Shaping a minibinder against MobC

The target is the relaxasome subunit MobC from Aminobacter sp. AP02, or possibly one domain of it: MVELSKIMEKERGLLQRKAKLEADIARLRTKEKDVARRDDTRRKIVLGGMILAAVAAGDVPADFVKRLVRIHVADRDKKLFVASPFEVEDVATESTAADVPDAVARE

The starting design is a 65-residue minibinder: SLSPAQRAQIEAVLAFIARWLAGYEEQYEAVAGLDSEDARDRREELEENIALIRGQYASVESLLN

Modelled complex:
């Protein structure tokens, strides 16, 4: 009776410790993922600012970056560069050809 | 010694950075009234990124001098 009760109490304590460790590991994994995401975001901001400064200084032609946007940026994201030196003629906006019916009737 | 074309290009880049910064500032305002630990962490991250982008703006702006 007493010996069995001590065994069950020890097992319950070990299960509680195991659950705590598993929760701690999950929390650490979440922190690691968040740190990596924050670093990735800052790296992109630094690179973007670096390129923008180079364009402003004349070290990189604005048309070169515009060509990169045309070629490498997904069509849905090209709108991020509207009203900027890197704006491209975007078929997805359809303002030139397909938008005419809307523009004429609805502008 | 800046030509009108060079000045216009610098100002266009500044306008683009200003739009980028305004987007971050809007995100900051969206979480400014929240009290959770996640909201505090998000505000800190946004503050750091806003400061970085403001530094980038100032660096480009200095080309007009």
């Amino acid at each position: 009776m007493v010996e069995l009760s001590k065994i069950m109490e020890k097992e319950r304590g070990l299960l509680q410790r195991k659950a705590k460790l598993e929760a701690d590991i999950a929390r650490l994994r979440t922190k690691e993922k968040d740190v990596a995401r924050r670093d990735d975001t800052r790296r992109k901001i630094v690179l973007g600012g670096m390129i923008l400064a180079a364009v402003a200084a004349g070290d990189v032609p604005a048309d070169f970056v515009k060509r990169l946007v045309r070629i490498h940026v997904a069509d849905r994201d090209k709108k991020l560069f509207v009203a900027s030196p890197f704006e491209v003629e975007d078929v997805a906006t359809e303002s030139t050809a397909a938008d005419v019916p809307d523009a004429v009737a609805r502008e | 010694s800046l030509s009108p074309a060079q000045r216009a290009q610098i100002e266009a880049v500044l306008a683009f950075i200003a739009r980028w910064l305004a987007g971050y500032e809007e995100q900051y305002e969206a979480v400014a009234g929240l009290d959770s630990e996640d909201a505090r962490d998000r505000r800190e991250e946004l503050e750091e990124n806003i400061a970085l982008i403001r530094g980038q703006y100032a660096s480009v702006e200095s080309l007009l001098n």

The site runs along a helical stretch of MobC, from charged Arg37, Arg38 and Arg42, past Ile45, to a nonpolar patch around Leu52 and Ala56. The target's Phe81 and the loop after it lie alongside. The binder covers this surface with two helices.

Every structure and binding outcome here is a prediction from a modeled interface, not a measurement. Each trial alters the template, meaning the best design so far.

Is binding better or worse with tryptophan in place of Ala12, glutamate in place of Leu52 and serine in place of Leu63? Far worse, by prediction, with no reliable bound structure. The original residues rest against the target's Pro85, Ile45 and Val46, and Ala56 and Ala57, respectively. Polar replacements probably suit these greasy contacts poorly, and tryptophan may be too bulky.

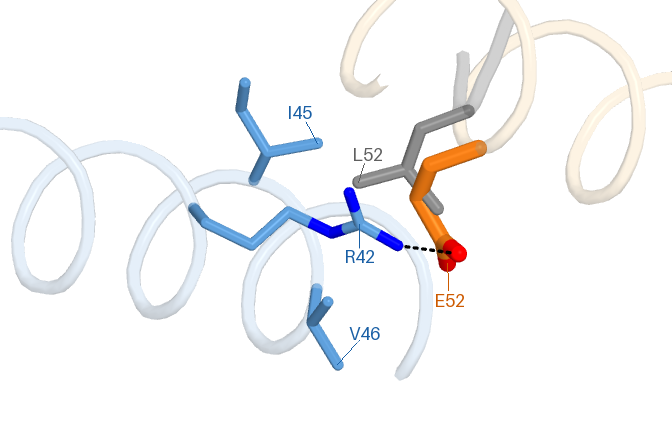
Glutamate in place of Leu52 near the target's Arg42, Ile45 and Val46, with the old side chain gray, the new one orange and target residues blue. Each close-up shows one of several predicted models, with close polar atoms joined by dashes; a bond that most other predictions lack is treated as absent in the text.

Which tag fits leucine in place of Ile10, glutamine in place of Arg19 and arginine in place of Glu48: better, worse or tie? Far worse, with no convincing predicted complex. In the template, Ile10 meets the target's Ala56, and Arg19 hydrogen-bonds to the backbone of its Val82 and Ala83. Glutamine may fall short of that loop, while Arg48 would bring positive charge near the target's Arg42.

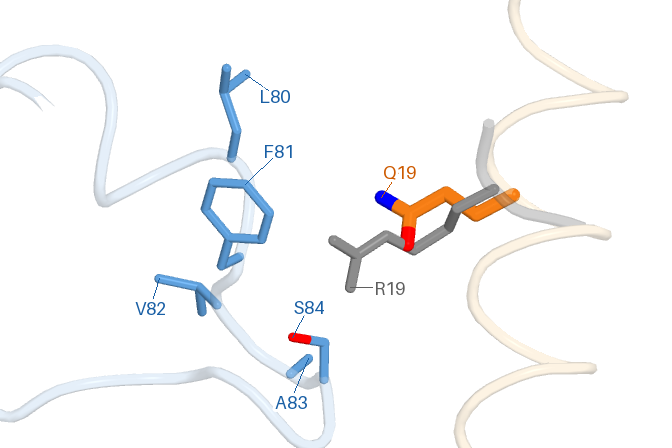
Glutamine in place of Arg19, overlaid on the template's pose, near the target's Val82 and Ala83.

Is binding enhanced by isoleucine in place of Ala12 and lysine in place of Glu45? No, it is predicted to be greatly diminished, and the binder cannot be placed with confidence. Glu45 forms a salt bridge with the target's Arg37 and lies against its Arg38, so lysine likely turns attraction into repulsion. Isoleucine could also crowd the target's Pro85.

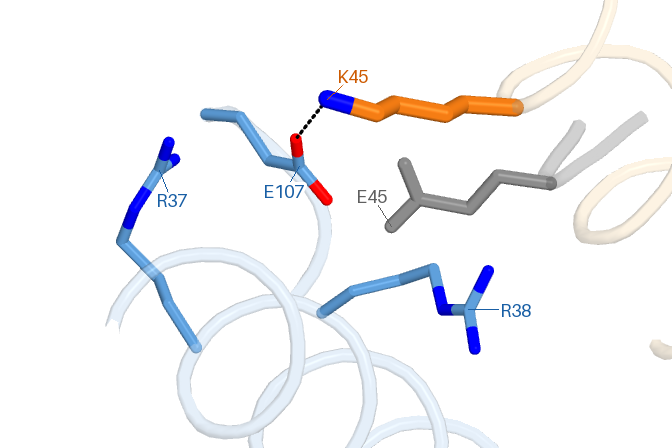
Lysine in place of Glu45, near the target's Arg37 and Arg38.

Do leucine in place of Gln9 and methionine in place of Arg19 give MobC a stronger partner? No, a much weaker one is predicted, with no dependable binding position. Gln9 hydrogen-bonds to the backbone of the target's Val55, as Arg19 does to the target's loop. Neither new side chain can donate such a bond, which may explain the loss.

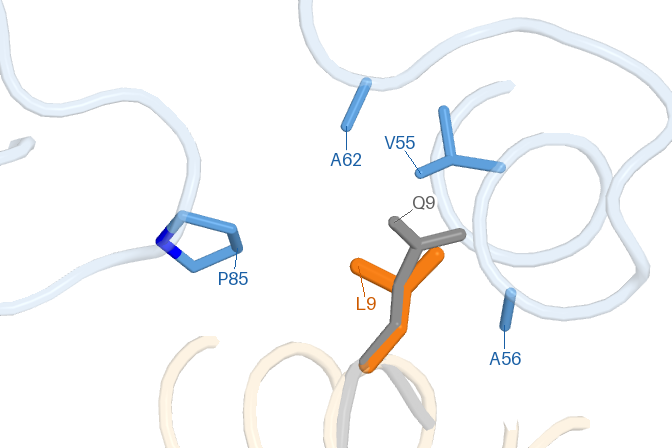
Leucine in place of Gln9, near the target's Val55 and Ala56.

Do tryptophan in place of Gln9, tyrosine in place of Phe16 and glutamate in place of Gln56 make a weaker binder? Yes, far weaker by prediction, and its placement is uncertain. Phe16 nestles among the target's Leu52, Phe81 and Ser84, where an added hydroxyl may not fit. The glutamines hydrogen-bond to the target's backbone at Val55 and Ile45, and their replacements may not preserve those links.

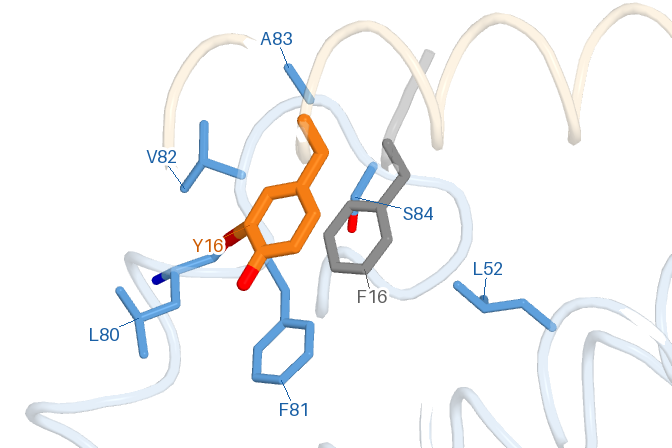
Tyrosine in place of Phe16, near the target's Leu52, Phe81 and Ser84.

Is binding better or worse with aspartate in place of Arg19 and proline in place of Ile53? The prediction is far worse, without a trustworthy complex. Aspartate cannot donate arginine's hydrogen bonds to the target's loop. Proline tends to break helices, and here it replaces a residue resting on the target's Ile45.

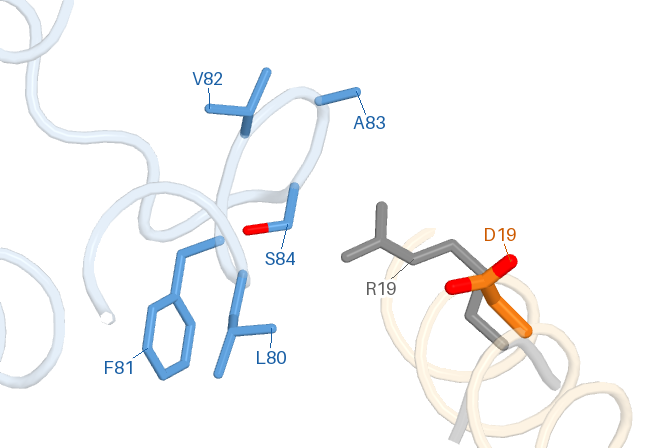
Aspartate in place of Arg19, near the target's Val82 and Ala83.

Do histidine in place of Phe16 and tryptophan in place of Tyr24 rate as better, worse or a tie? Worse, as modeled. His16 keeps the target's Leu52 and Ser84 but loses Phe81, and the binder's Val60 parts from the target's Ala56. Trp24 sits more firmly on the target's Thr41 and Ile45 than tyrosine does, apparently without making up for those losses.

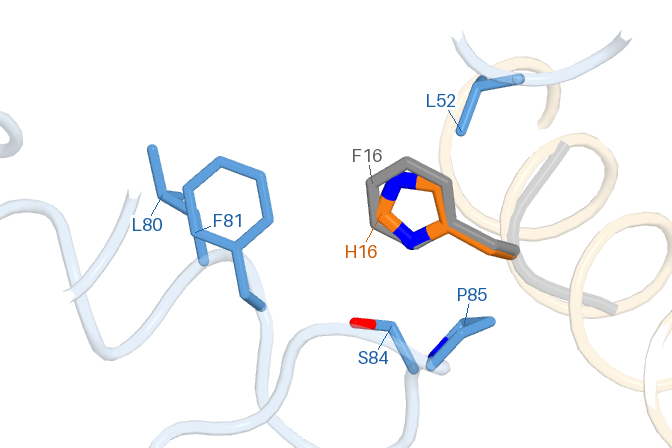
Histidine in place of Phe16, near the target's Leu52, Phe81 and Ser84.

Is binding enhanced by arginine in place of Gln9, tyrosine in place of Asn49 and glycine in place of Ala51? Yes, predicted binding improves, and all three enter the template. Arg9 keeps the hydrogen bond to the target's Val55 backbone and adds Ala56. Where asparagine meets only the target's Ile45, the broad tyrosine ring also covers Thr41 and Arg42. Position 51 stays clear of the target.

Nearby, the binder's Glu48 gains a salt bridge to the target's Arg42, and the binder's Leu52 shifts from Val46 to that same arginine. The credit cannot be divided among the substitutions.

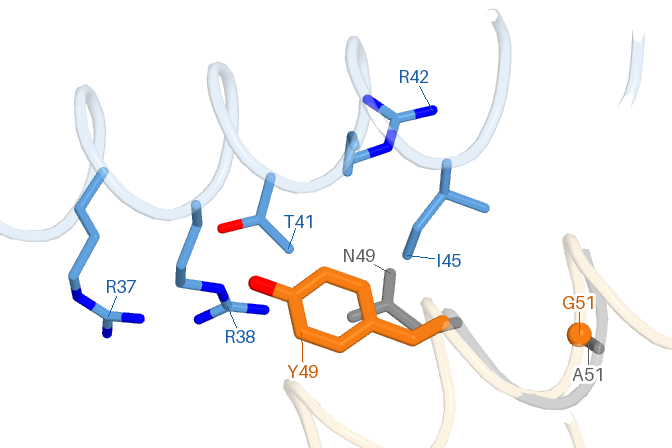
Tyrosine in place of Asn49 and glycine in place of Ala51, with the target's Thr41, Arg42 and Ile45.

Do proline in place of Leu2, phenylalanine in place of Arg19 and asparagine in place of Tyr49 give MobC a stronger partner? No, a weaker one is predicted. Phe19 gives up arginine's hydrogen bonds to the target's Leu80, Val82 and Ala83 and finds no lasting substitute. Asn49 retains only the target's Ile45, while position 2 remains outside the interface.

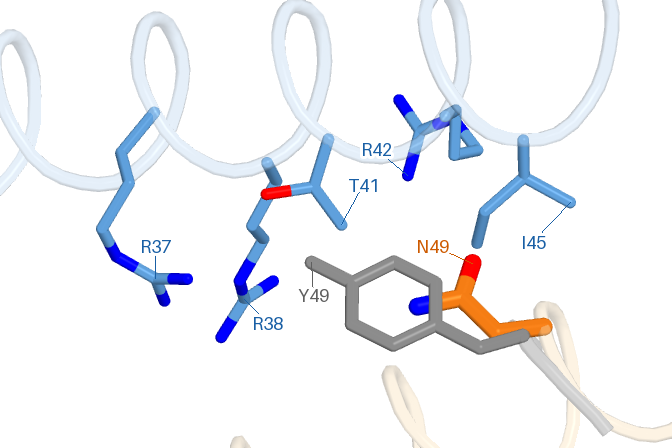
Asparagine in place of Tyr49, near the target's Thr41, Arg42 and Ile45.

Do leucine in place of Trp20 and leucine in place of Val60 make a weaker binder? Yes, weaker in the model. Leu20 loses tryptophan's contact with the target's Ile45 and Leu52. Leu60 still meets the target's Ala53 and Ala56, but the binder's Leu63 comes away from Ala56 and Ala57, perhaps displaced by its larger neighbor. New contacts made by the binder's Arg9 and Phe16 evidently do not compensate.

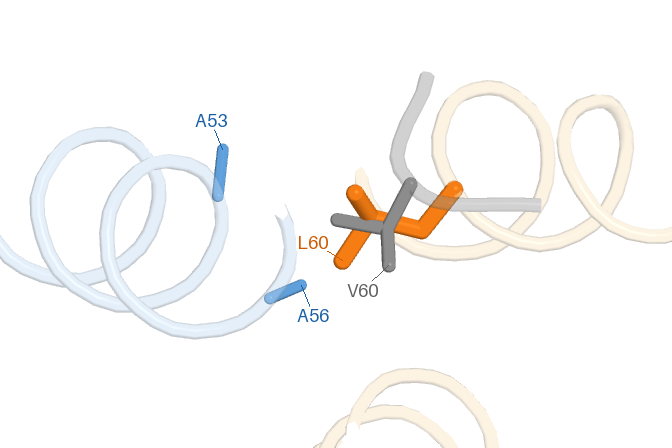
Leucine in place of Val60, near the target's Ala53 and Ala56.

Is binding better or worse with serine in place of Ala12, tyrosine in place of Val13 and glutamine in place of Tyr49? Far worse by prediction, with no clear bound arrangement. Val13 fits against the target's Leu52 and Ala56, probably leaving little room for a ring. Serine adds polarity beside the target's Pro85, and glutamine removes the aromatic cover over its Ile45.

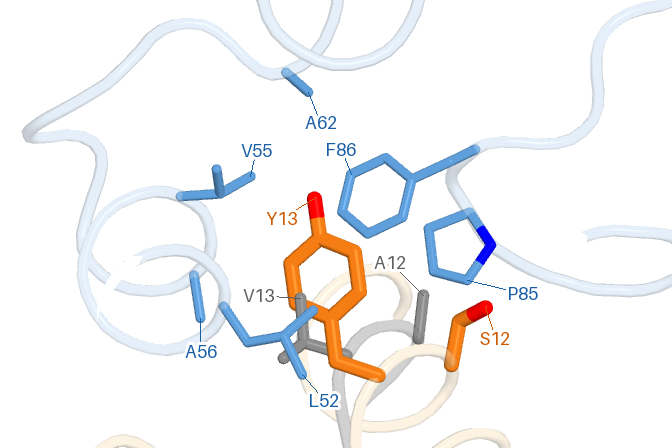
Tyrosine in place of Val13 and serine in place of Ala12, near the target's Leu52, Ala56 and Pro85.

Which tag fits glutamine in place of Arg9, lysine in place of Glu44 and arginine in place of Glu45: better, worse or tie? Far worse, the model says. Gln9 keeps the bond to the target's Val55 but not Ala56. Arg45 still lies against the target's Arg38 but loses the salt bridge to Arg37, and Lys44 loses a faint contact with Arg38. Trading acids for bases beside these arginines is the likely main cost.

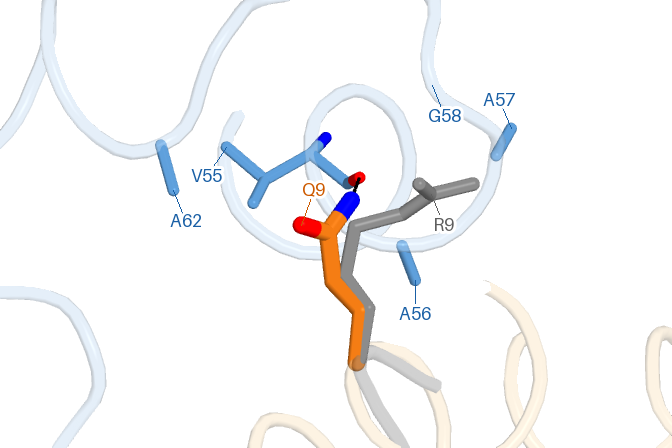
Glutamine in place of Arg9, near the target's Val55 and Ala56.

Is binding enhanced by alanine in place of Leu52 and valine in place of Ile53? No, predicted binding is diminished. The shorter side chains only graze their former partners, the target's Arg42 and Ile45 for position 52 and Ile45 for position 53. The binder's Gln56 also loses its bond to the Ile45 backbone. This patch seems to need side chains that fill it.

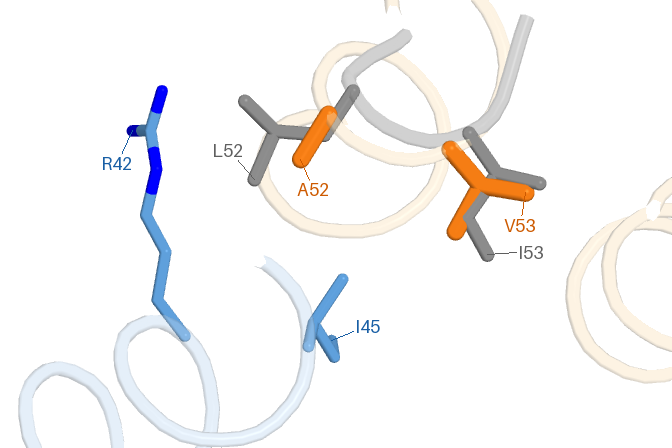
Alanine in place of Leu52 and valine in place of Ile53, near the target's Arg42 and Ile45.

Do arginine in place of Ile17, lysine in place of Glu45 and glycine in place of Ile53 give MobC a stronger partner? No, a far weaker one is predicted, and no credible complex emerges. The isoleucines cover the target's Leu52 and Ile45, a job poorly suited to charged arginine or tiny glycine. Lysine again removes the acid paired with the target's Arg37.

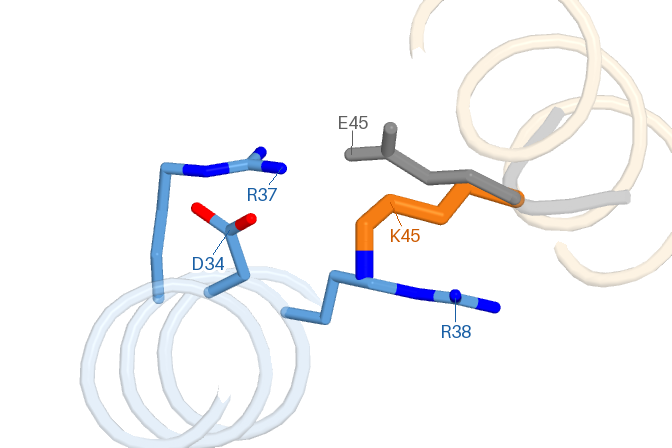
Lysine in place of Glu45, overlaid on the template's pose, near the target's Arg37 and Arg38.

Do glutamine in place of Arg9, arginine in place of Gln27 and asparagine in place of Tyr49 make a weaker binder? Yes, a weaker one is expected. Gln9 loses the bond to the target's Ala56, and Asn49 loses the target's Thr41 and Arg42. Position 27 makes no lasting contact either way, suggesting that Arg9, Tyr49 or both account for the earlier gain.

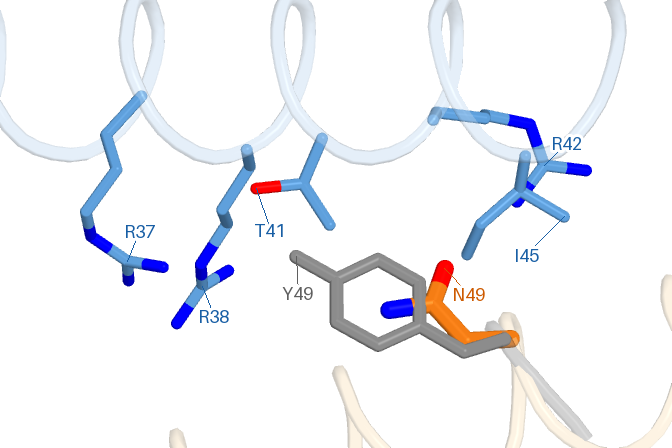
Asparagine in place of Tyr49, beside the target's Thr41, Arg42 and Ile45.

Is binding better or worse with isoleucine in place of Trp20 and alanine in place of Gln56? Better, by prediction, and both join the template. The direct contacts do not explain it: Ile20 loses the target's Ile45 and Leu52, while the new alanine forfeits the Ile45 backbone bond and only brushes Gly49. Less bulk may let the helices settle, since the binder's Phe16 now reaches the target's Phe86 and the binder's Leu52 regains Val46. Leucine at position 20 also comes with that Phe86 contact in a losing variant, so it is no guarantee.

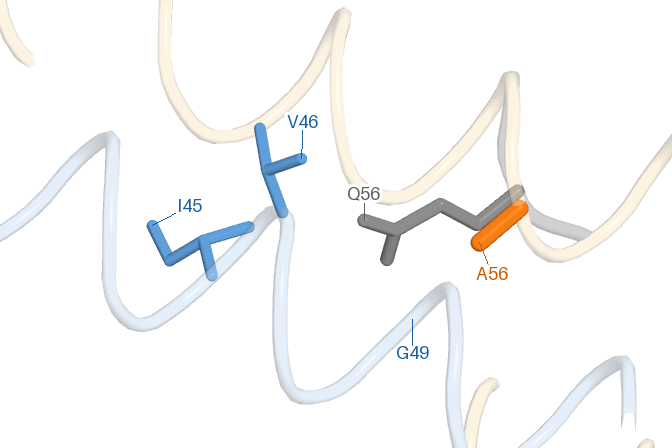
Alanine in place of Gln56, near the target's Ile45, Val46 and Gly49.

Do lysine in place of Glu48 and methionine in place of Tyr49 rate as better, worse or a tie? Far worse, with no secure predicted placement. Glu48 now forms salt bridges with the target's Arg38 and Arg42, which lysine would likely repel. Flexible methionine may also cover the target's Thr41, Arg42 and Ile45 less well than a ring.

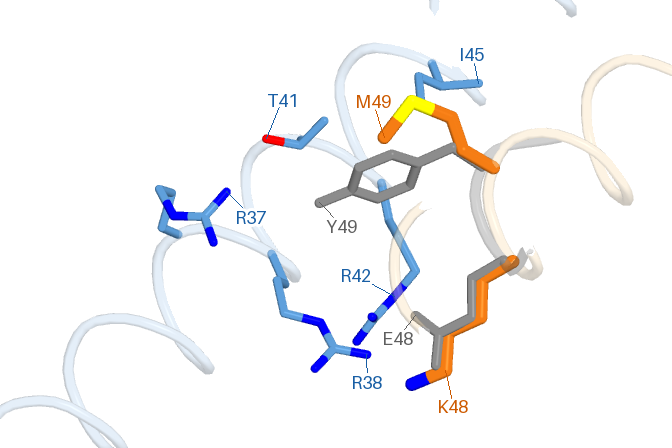
Methionine in place of Tyr49 and lysine in place of Glu48, overlaid on the template's pose, near the target's Arg38, Arg42 and Ile45.

Is binding enhanced by valine in place of Tyr49 and valine in place of Leu63? No, predicted binding falls sharply. Val49 keeps the target's Ile45 but loses Thr41 and Arg42, and Val63 keeps the target's Ala57 but loses Ala56. Valine seems too short at both sites, and it is also less favorable in helices.

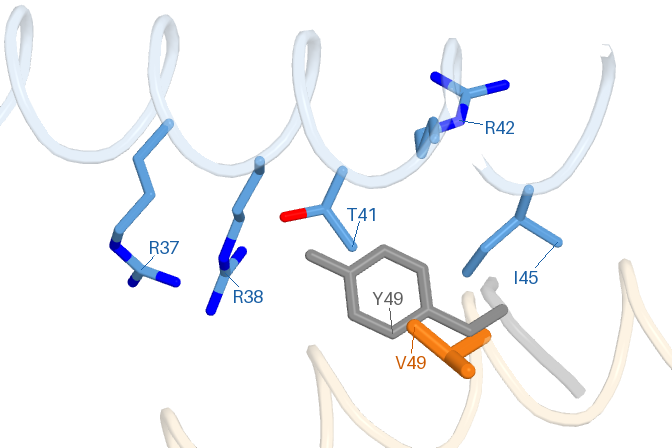
Valine in place of Tyr49, near the target's Thr41, Arg42 and Ile45.

The best design overall carries Arg9, Ile20, Tyr49, Gly51 and Ala56. It has a confidently modeled interface and is predicted to bind far better than the start: SLSPAQRARIEAVLAFIARILAGYEEQYEAVAGLDSEDARDRREELEEYIGLIRGAYASVESLLN

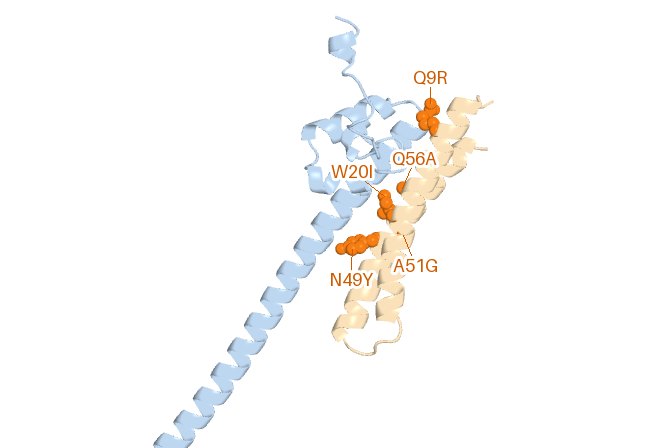
The final complex, with the target pale blue, the binder pale orange and side chains that differ from the start as orange spheres.

Because the substitutions come in groups, the lessons about single positions are inferences. The predictions favor acids at binder positions 45 and 48, facing the target's Arg37, Arg38 and Arg42. Around the target's Ile45 they favor tyrosine at 49, with full-sized aliphatic side chains at 52 and 53. The binder's Ile10, Val13, Ile17, Val60 and Leu63 cover the target's nonpolar stretch from Leu52 to Ala57, while Phe16 reaches the target's Phe81 and Phe86. Arginines at 9 and 19 supply hydrogen bonds to the target's backbone.

The models also favor keeping alanine at 12 and accept less bulk at 20 and 56 together. They argue against new positive charge beside the target's arginines, polar groups on its greasy patches, large rings at snug positions such as 12 and 13, and proline or glycine at 53.